User: My target is an ImmA/IrrE family metallo-endopeptidase from Candidatus Saccharibacteria. Where does this 90-residue minibinder sit on it?

Target: MSSLIKNLESKFPDMTFAEGPRAHWSPDTQTVYYDPKERHADWVLLHETSHAALNHHRYVRDIELLDIEREAWSYAVEQLAPQYSITIDPTFIETQLDTYRDWIHSKSTCPHCQSNGFERQKHNYCCPHCGSSWQTNIGIDVGIRRVISSR

Starting binder: MSEKKVEEIREEARKYDNYSVWEQLPILEDLQKALKEGKKIFLEILEELIEQLKEDAKKYKEHEEALNYIIELLEEVKKKAKERDKKKSQ

The two are predicted to dock like this:
């Protein structure tokens, strides 16, 4: 881990890396956070570094999220991992993408009738079956909270 | 539209590994089922969904083909739901 961090700092001298309890790219602080205790910490570090290298912004709509995440994994596999003799298991990538798919699906599930709803605007959802509207929290690592709005 | 089975729609949609396949197809399936079973469909909200998808197809080019396919099927659900609601009001 520490040698990989030094190599990435050398490759990306303008990029900031910091240890934290959860690996992520923060566009607000322009910092790649890594957790050396995480399973496959090196693969996840390359993924988060790829978000930084691609200059990914905070997404606004759910339709953007999977494209952003898939682009970051493709960059990590094609552009970064070979330089450090790392091979990222494609099954791990799909498992990681599934966590986003599950999260998006959970946010889109109507809290009133359990039918599939859609995102109308940033974190605001609607059900064409029962007419309910709701908002969700932002963070993927916390439980989903829904605030039901009037129709 | 009732002639096109869920399995055929899923097979066609498997070409697209993106948000439109994973989140929009289940909405269509729920609405097709509601149409068959005579259950309520909120037409104003369905129209809002279709409008949103048309805008998304313009903005997100990698989703354009999948969204246009789903939009076409949703327009057919809307048409049949309007016809069903008109008959029930008589």
């Amino acid at each position: 881990m520490s040698s990989l961090i030094k190599n990435l700092e050398s490759k990306f001298p303008d990029m900031t890396f910091a240890e934290g309890p959860r690996a992520h790219w923060s566009p607000d602080t322009q910092t790649v956070y890594y957790d050396p205790k995480e399973r496959h910490a090196d693969w996840v570090l390359l993924h988060e570094t790829s978000h930084a290298a691609l200059n990914h912004h905070r997404y606004v709509r759910d339709i953007e999220l999977l494209d952003i995440e898939r682009e970051a994994w493709s960059y990590a596999v094609e552009q970064l991992a070979p330089q450090y003799s790392i091979t990222i298991d494609p099954t791990f990538i799909e498992t990681q993408l599934d966590t986003y798919r599950d999260w998006i699906h959970s946010k889109s599930t109507c809290p009133h009738c359990q039918s599939n709803g859609f995102e109308r605007q940033k974190h605001n959802y609607c059900c064409p079956h029962c007419g309910s509207s709701w908002q969700t929290n932002i963070g993927i690592d916390v439980g989903i909270r829904r605030v039901i709005s009037s129709r | 539209m009732s002639e096109k089975k869920v399995e055929e729609i899923r097979e066609e949609a498997r070409k697209y590994d993106n948000y439109s396949v994973w989140e929009q197809l289940p909405i269509l399936e729920d609405l097709q089922k509601a149409l068959k079973e005579g259950k309520k469909i909120f037409l104003e909200i369905l129209e809002e969904l279709i409008e949103q998808l048309k805008e998304d197809a313009k903005k997100y080019k990698e989703h354009e083909e999948a969204l246009n396919y789903i939009i076409e099927l949703l327009e057919e659900v809307k048409k049949k739901a309007k016809e069903r609601d008109k008959k029930k009001s008589q």

Expert: The site has two parts. Target helices present I63 and I104 among charged residues such as R61, D67 and R101, while a region of strands and loops presents N116, F118 and the stretch from C126 to G131. The binder spans both, mainly with helices 2 and 3 and nearby loops. All structures and outcomes here are computed predictions, not laboratory measurements.

User: How does the candidate I45T+D56N fare?

Expert: It ranks worse than the start. In binder helix 3, I45 rests against the target's F118, C126, P128 and G131, and the smaller, more polar threonine no longer reaches G131. Binder D56 forms a salt bridge with target R61 and touches I63, whereas neutral asparagine finds no lasting partner. Either loss could be responsible.

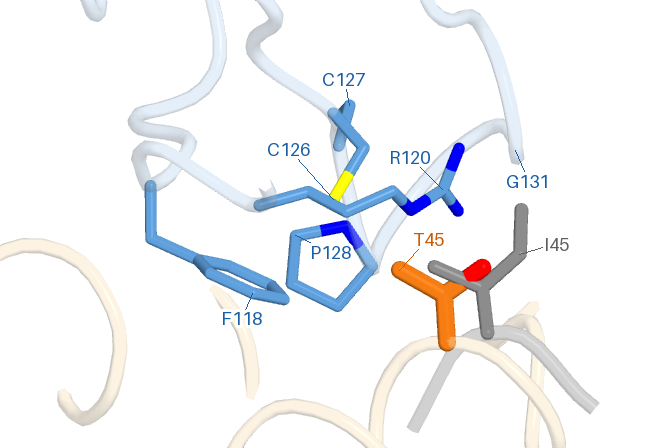
I45T near target F118, C126, P128 and G131, with the old side chain gray, the new one orange and target residues blue. The close-ups each come from a single predicted structure, whose polar contacts are dashed; the text counts only contacts that most of the models share.

User: What about D30N?

Expert: This candidate is predicted to bind worse. D30, in binder helix 2, hydrogen bonds to target N116, including its backbone. Asparagine loses those bonds and lies against target S115 instead. The two side chains are similar in size, so the loop probably prefers a carboxylate, whose oxygens can both accept hydrogen bonds.

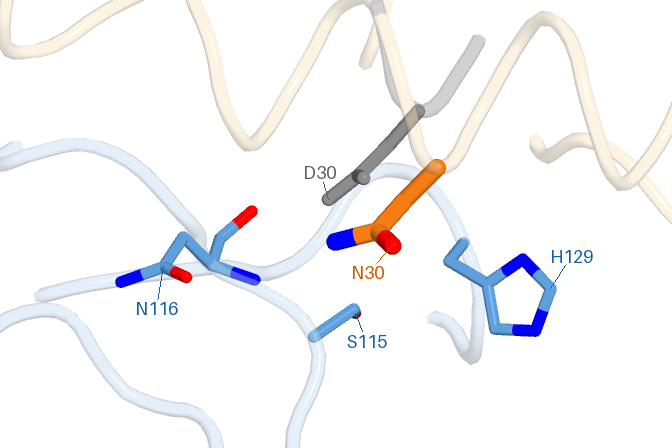
D30N beside target S115, N116 and H129.

User: And L31I+A34S?

Expert: The ranking stays about the same. In binder helix 2, isoleucine gives up L31's contact with target P128 and only grazes H129, while serine turns A34's faint contact with that histidine into a hydrogen bond. The loss and gain may cancel, and neither swap is kept.

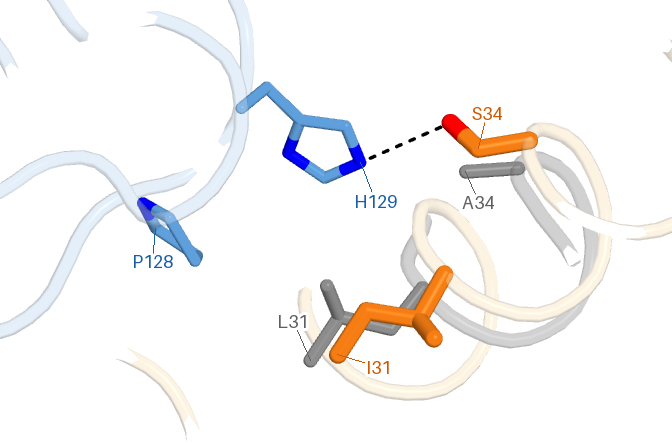
L31I+A34S beside target P128 and H129.

User: What happens with L31Y+F42M?

Expert: It is expected to be a far weaker binder. The binder's loop residue F42 covers the target from P128 to G131 and makes a backbone-to-backbone hydrogen bond with P128. Methionine touches only P128 and loses that bond, while binder Y31 still meets P128 as leucine does. The phenyl ring may hold the two loops together, though the paired swaps prevent assigning blame.

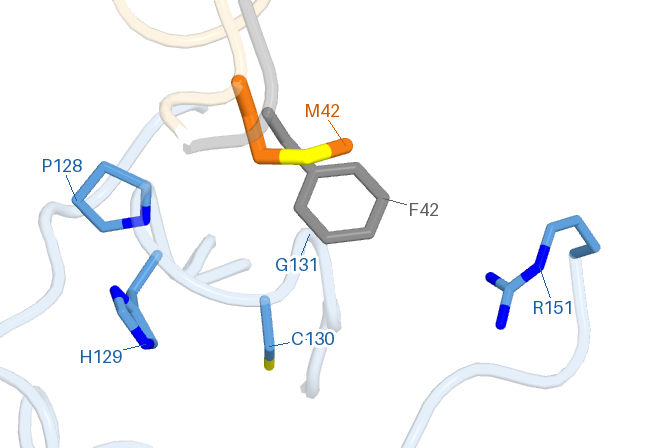
F42M with target P128, H129, C130 and G131.

User: How does I27V+Y60L compare?

Expert: It underperforms in silico. I27, in binder helix 2, spans target N116, G117 and F118, but the shorter valine reaches only N116. The binder's loop residue Y60 leans on target I63 and E64 and hydrogen bonds to E64. Leucine, with no ring or hydroxyl, merely brushes target D67. Both positions plausibly need the longer reach.

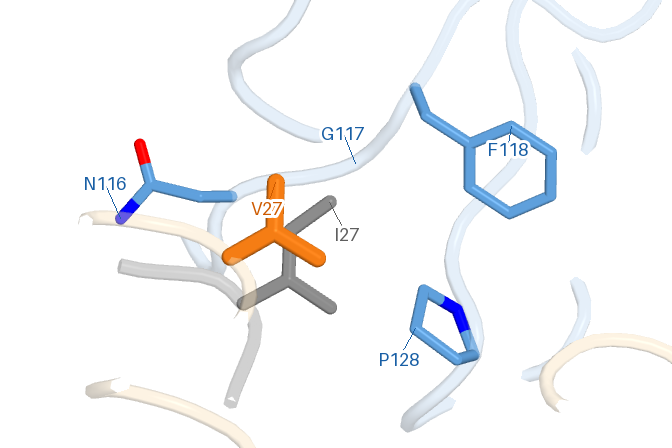
I27V with target N116, G117 and F118.

User: What does Y60D+H63W do?

Expert: Predicted binding gets worse. Binder Y60 and H63, the latter in helix 4, both touch target I63 and hydrogen bond to target E64 and D67, respectively. Neither replacement keeps a consistent contact. Aspartate is probably unwelcome beside these acids, and tryptophan may be too bulky for the histidine's place.

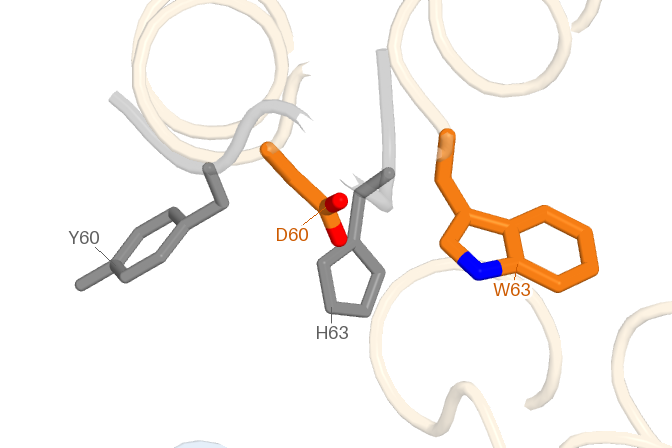
Y60D+H63W, with the old binder overlaid on the new pose and no target residue near enough to draw.

User: And the candidate W22D+K40H?

Expert: It ranks worse. W22, in binder helix 2, lies against target R101, a typical pairing of an aromatic ring with arginine. Aspartate hardly reaches R101 despite its opposite charge. Binder H40, in a loop, gains a hydrogen bond from its backbone to target H129, but binder Y19 and E23 both leave target I104. The lost packing may outweigh the new bond.

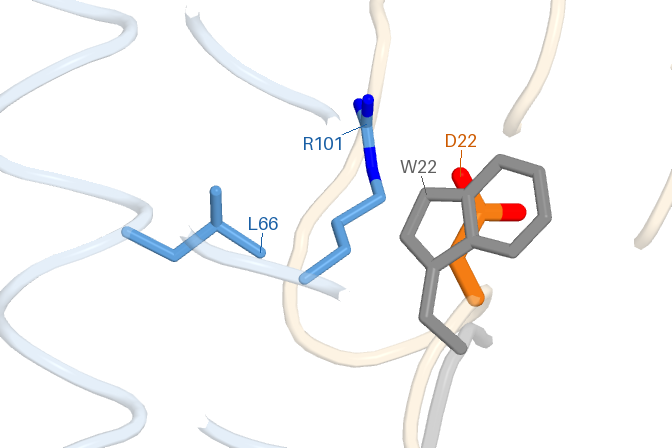
W22D near target L66 and R101.

User: What comes of L31W+E62V?

Expert: This one underperforms by a wide margin in silico. The local contacts do not explain it: binder W31 stays on target P128 and adds a hydrogen bond to its backbone, while valine in helix 4 removes E62's like-charge contact with target D67. Elsewhere, binder Y19 loses target D62 and I104, so the large ring may shift how the binder sits.

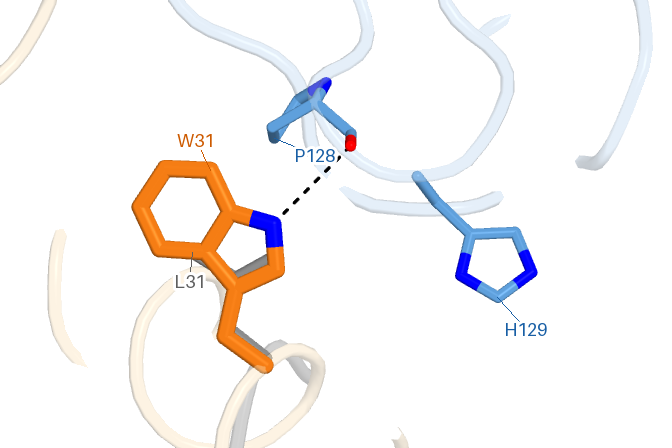
L31W beside target P128 and H129.

User: How about D17A+K40Q?

Expert: Predicted binding is essentially unchanged. Alanine removes the binder loop's salt bridges from D17 to target R70 and R101, but also its unfavorable closeness to target E94, which may compensate. At binder position 40, glutamine skims target H129 just as lysine does.

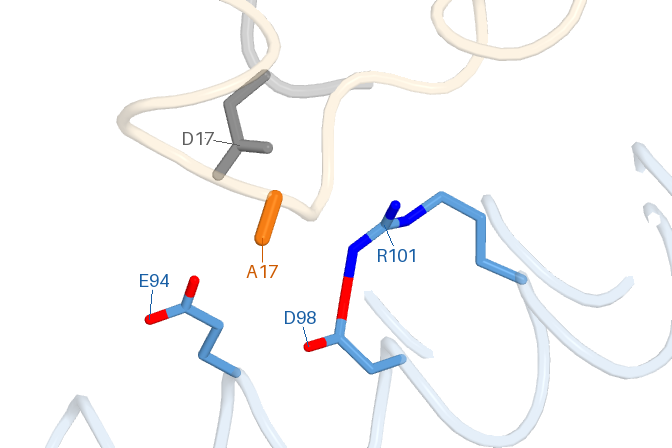
D17A near target E94, D98 and R101, with the old binder overlaid on the new pose.

User: What is the result for P26L+H63Y?

Expert: It ranks about level with the start, which remains the best design so far. In binder helix 2, leucine meets target N116 as proline does. Binder Y63 trades the histidine's contacts with target I63 and D67 for a hydrogen bond to R70, while binder D17 loses its bridge to that arginine. Contacts seem to be rearranged with no net benefit.

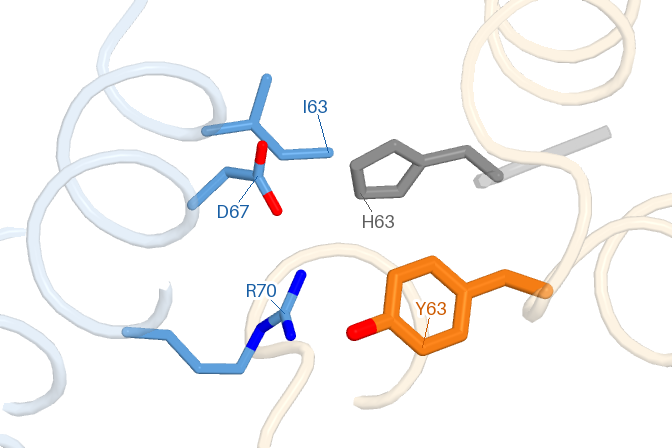
H63Y with target I63, D67 and R70.

User: What about L49I?

Expert: It is predicted to bind better and becomes the best design so far. L49, in binder helix 3, touches only F118 on the target, whereas isoleucine also reaches C126 and P128. The two are equal in size, so branching closer to the backbone probably fits this nonpolar patch more snugly. Binder Q24 also gains contact with target F118, although binder I45 loses it.

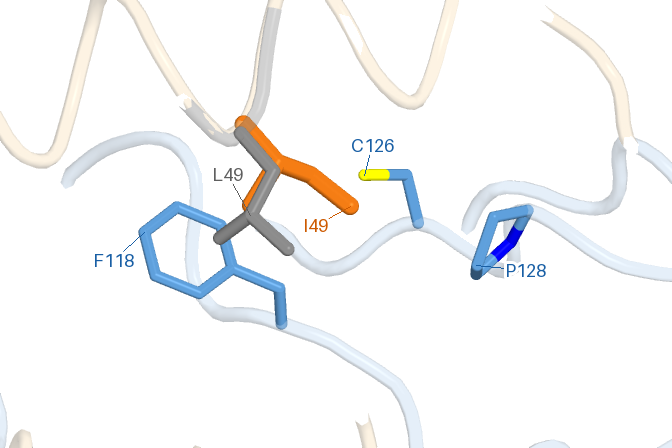
L49I with target F118, C126 and P128.

User: With L49I in place, how does E23R+Q52L do?

Expert: It outperforms the best design so far in silico, and both swaps carry forward. In binder helix 2, E23 touches target I104, while the longer arginine lies along H105 and hydrogen bonds to S108 and N116, linking both parts of the site. In helix 3, leucine keeps Q52's contacts with target F118 and R120 using a nonpolar side chain. Binder helix 1 also gains contacts, including a salt bridge from R10 to target D102. Arginine makes the more visible change, but the credit cannot be divided.

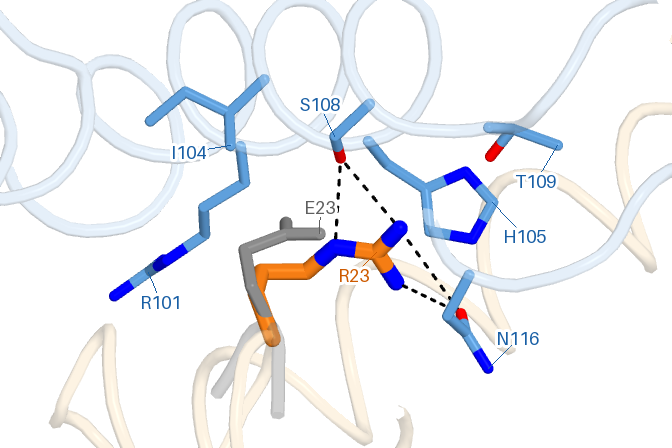
E23R with target I104, H105, S108 and N116.

User: From there, what does R23M+H63Y give?

Expert: The candidate ranks far worse. Binder M23 sits on target I104 and lacks arginine's hydrogen bond donors for S108 and N116. Binder I9 and R10 lose their hold on target H105, D98 and D102. Binder Y63 keeps the histidine's contact with target I63 and its bond to D67, but retained contacts do not prove that swap harmless.

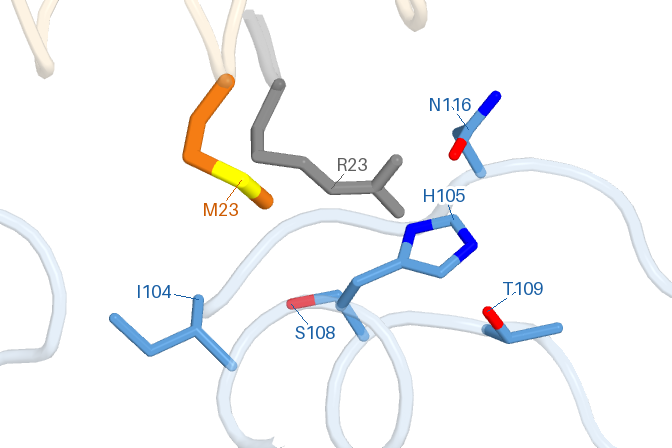
R23M with target I104, H105, S108 and N116.

User: And S20F+Q24W?

Expert: A much weaker binder is expected. In binder helix 2, phenylalanine turns S20's glancing contact with target I63 into a fuller one, and tryptophan meets target F118 as Q24 does. However, binder R23 loses target H105 and its bond to N116, and binder D17 loses its bridge to target R70. The added bulk may push neighboring residues out of position.

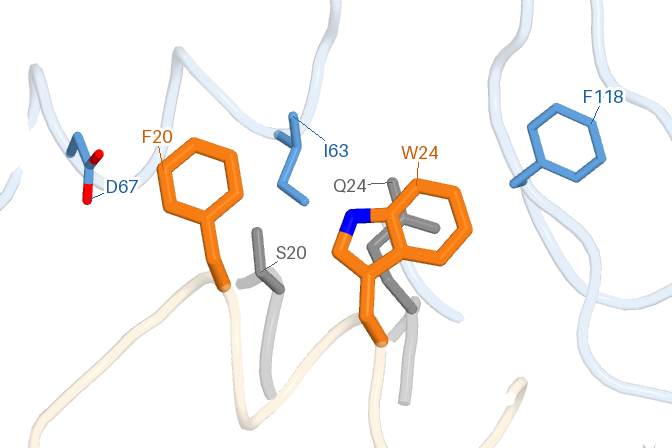
S20F+Q24W near target I63, D67 and F118.

User: How does D56V fare?

Expert: It is predicted to bind far worse. Valine in binder helix 3 touches target I63 but gives up D56's salt bridge to target R61, and binder helix 1 loses contacts with target H105 and R101. Together with the earlier candidate containing D56N, this suggests that the negative charge matters more here than nonpolar contact.

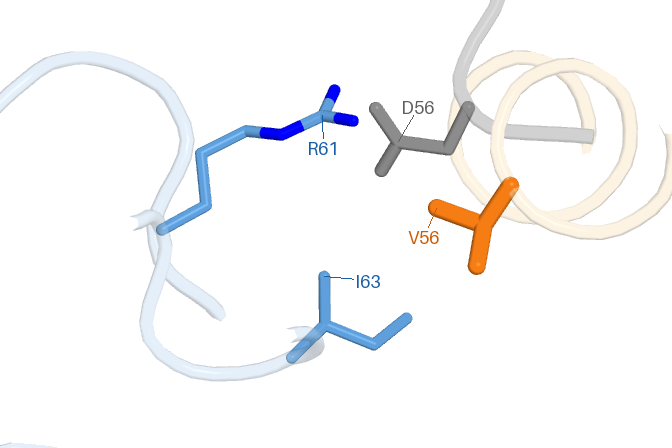
D56V beside target R61 and I63.

User: What does H63Y do alone?

Expert: It ranks far worse than the best design so far. Tyrosine keeps the hydrogen bond to target D67 but loses target I63, and binder Y19 loses target D62 and I63. The same swap is tolerated alongside P26L in the starting binder, so room for the larger ring seems to depend on the surrounding design. It also means that the result for R23M+H63Y cannot be pinned on methionine.

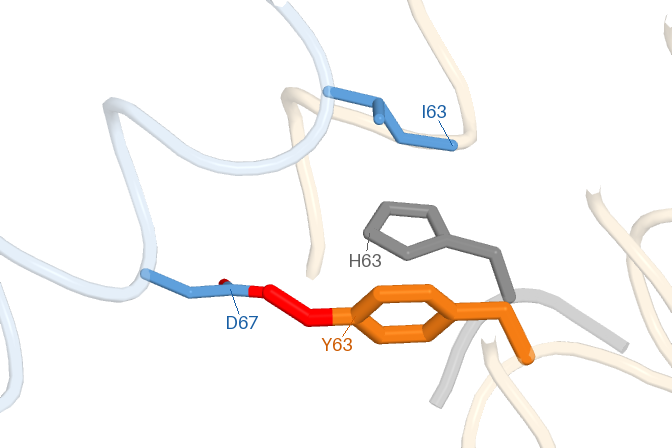
H63Y beside target I63 and D67.

User: Which design is best overall?

Expert: The one carrying E23R+L49I+Q52L, which ranks far better than the start and has a confidently predicted interface.

Final binder: MSEKKVEEIREEARKYDNYSVWRQLPILEDLQKALKEGKKIFLEILEEIIELLKEDAKKYKEHEEALNYIIELLEEVKKKAKERDKKKSQ

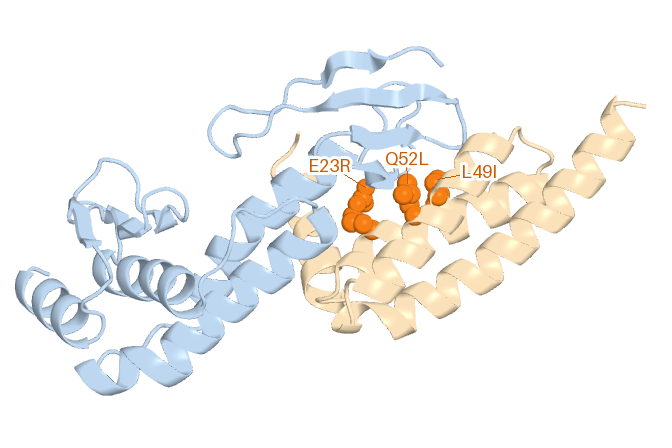
The whole final complex, with the target pale blue, the binder pale orange and the side chains of E23R+L49I+Q52L as orange spheres.

User: So what does this target want from a binder?

Expert: The predictions favor closely fitted nonpolar side chains over the target's F118 and its C126 to G131 stretch, supplied by binder I27, L31, F42, I45, I49 and L52. Among these, only the benefit of isoleucine at 49 is isolated by a single swap.

Around that patch, they favor specific polar partners: aspartate at binder position 30 for target N116, aspartate at 56 for target R61, and histidine at 63 for target I63 and D67. Paired swaps also point, less firmly, to arginine at 23 for target S108 and N116, tryptophan at 22 for target R101, and tyrosine at 60 for target E64.

The predictions disfavor neutralizing binder D30 or D56, and candidates that shorten I27 or I45 or put large rings at binder positions 20, 24 or 31 also rank worse. A new contact at the swapped residue is no guarantee of improvement, since it can come with losses elsewhere in the interface.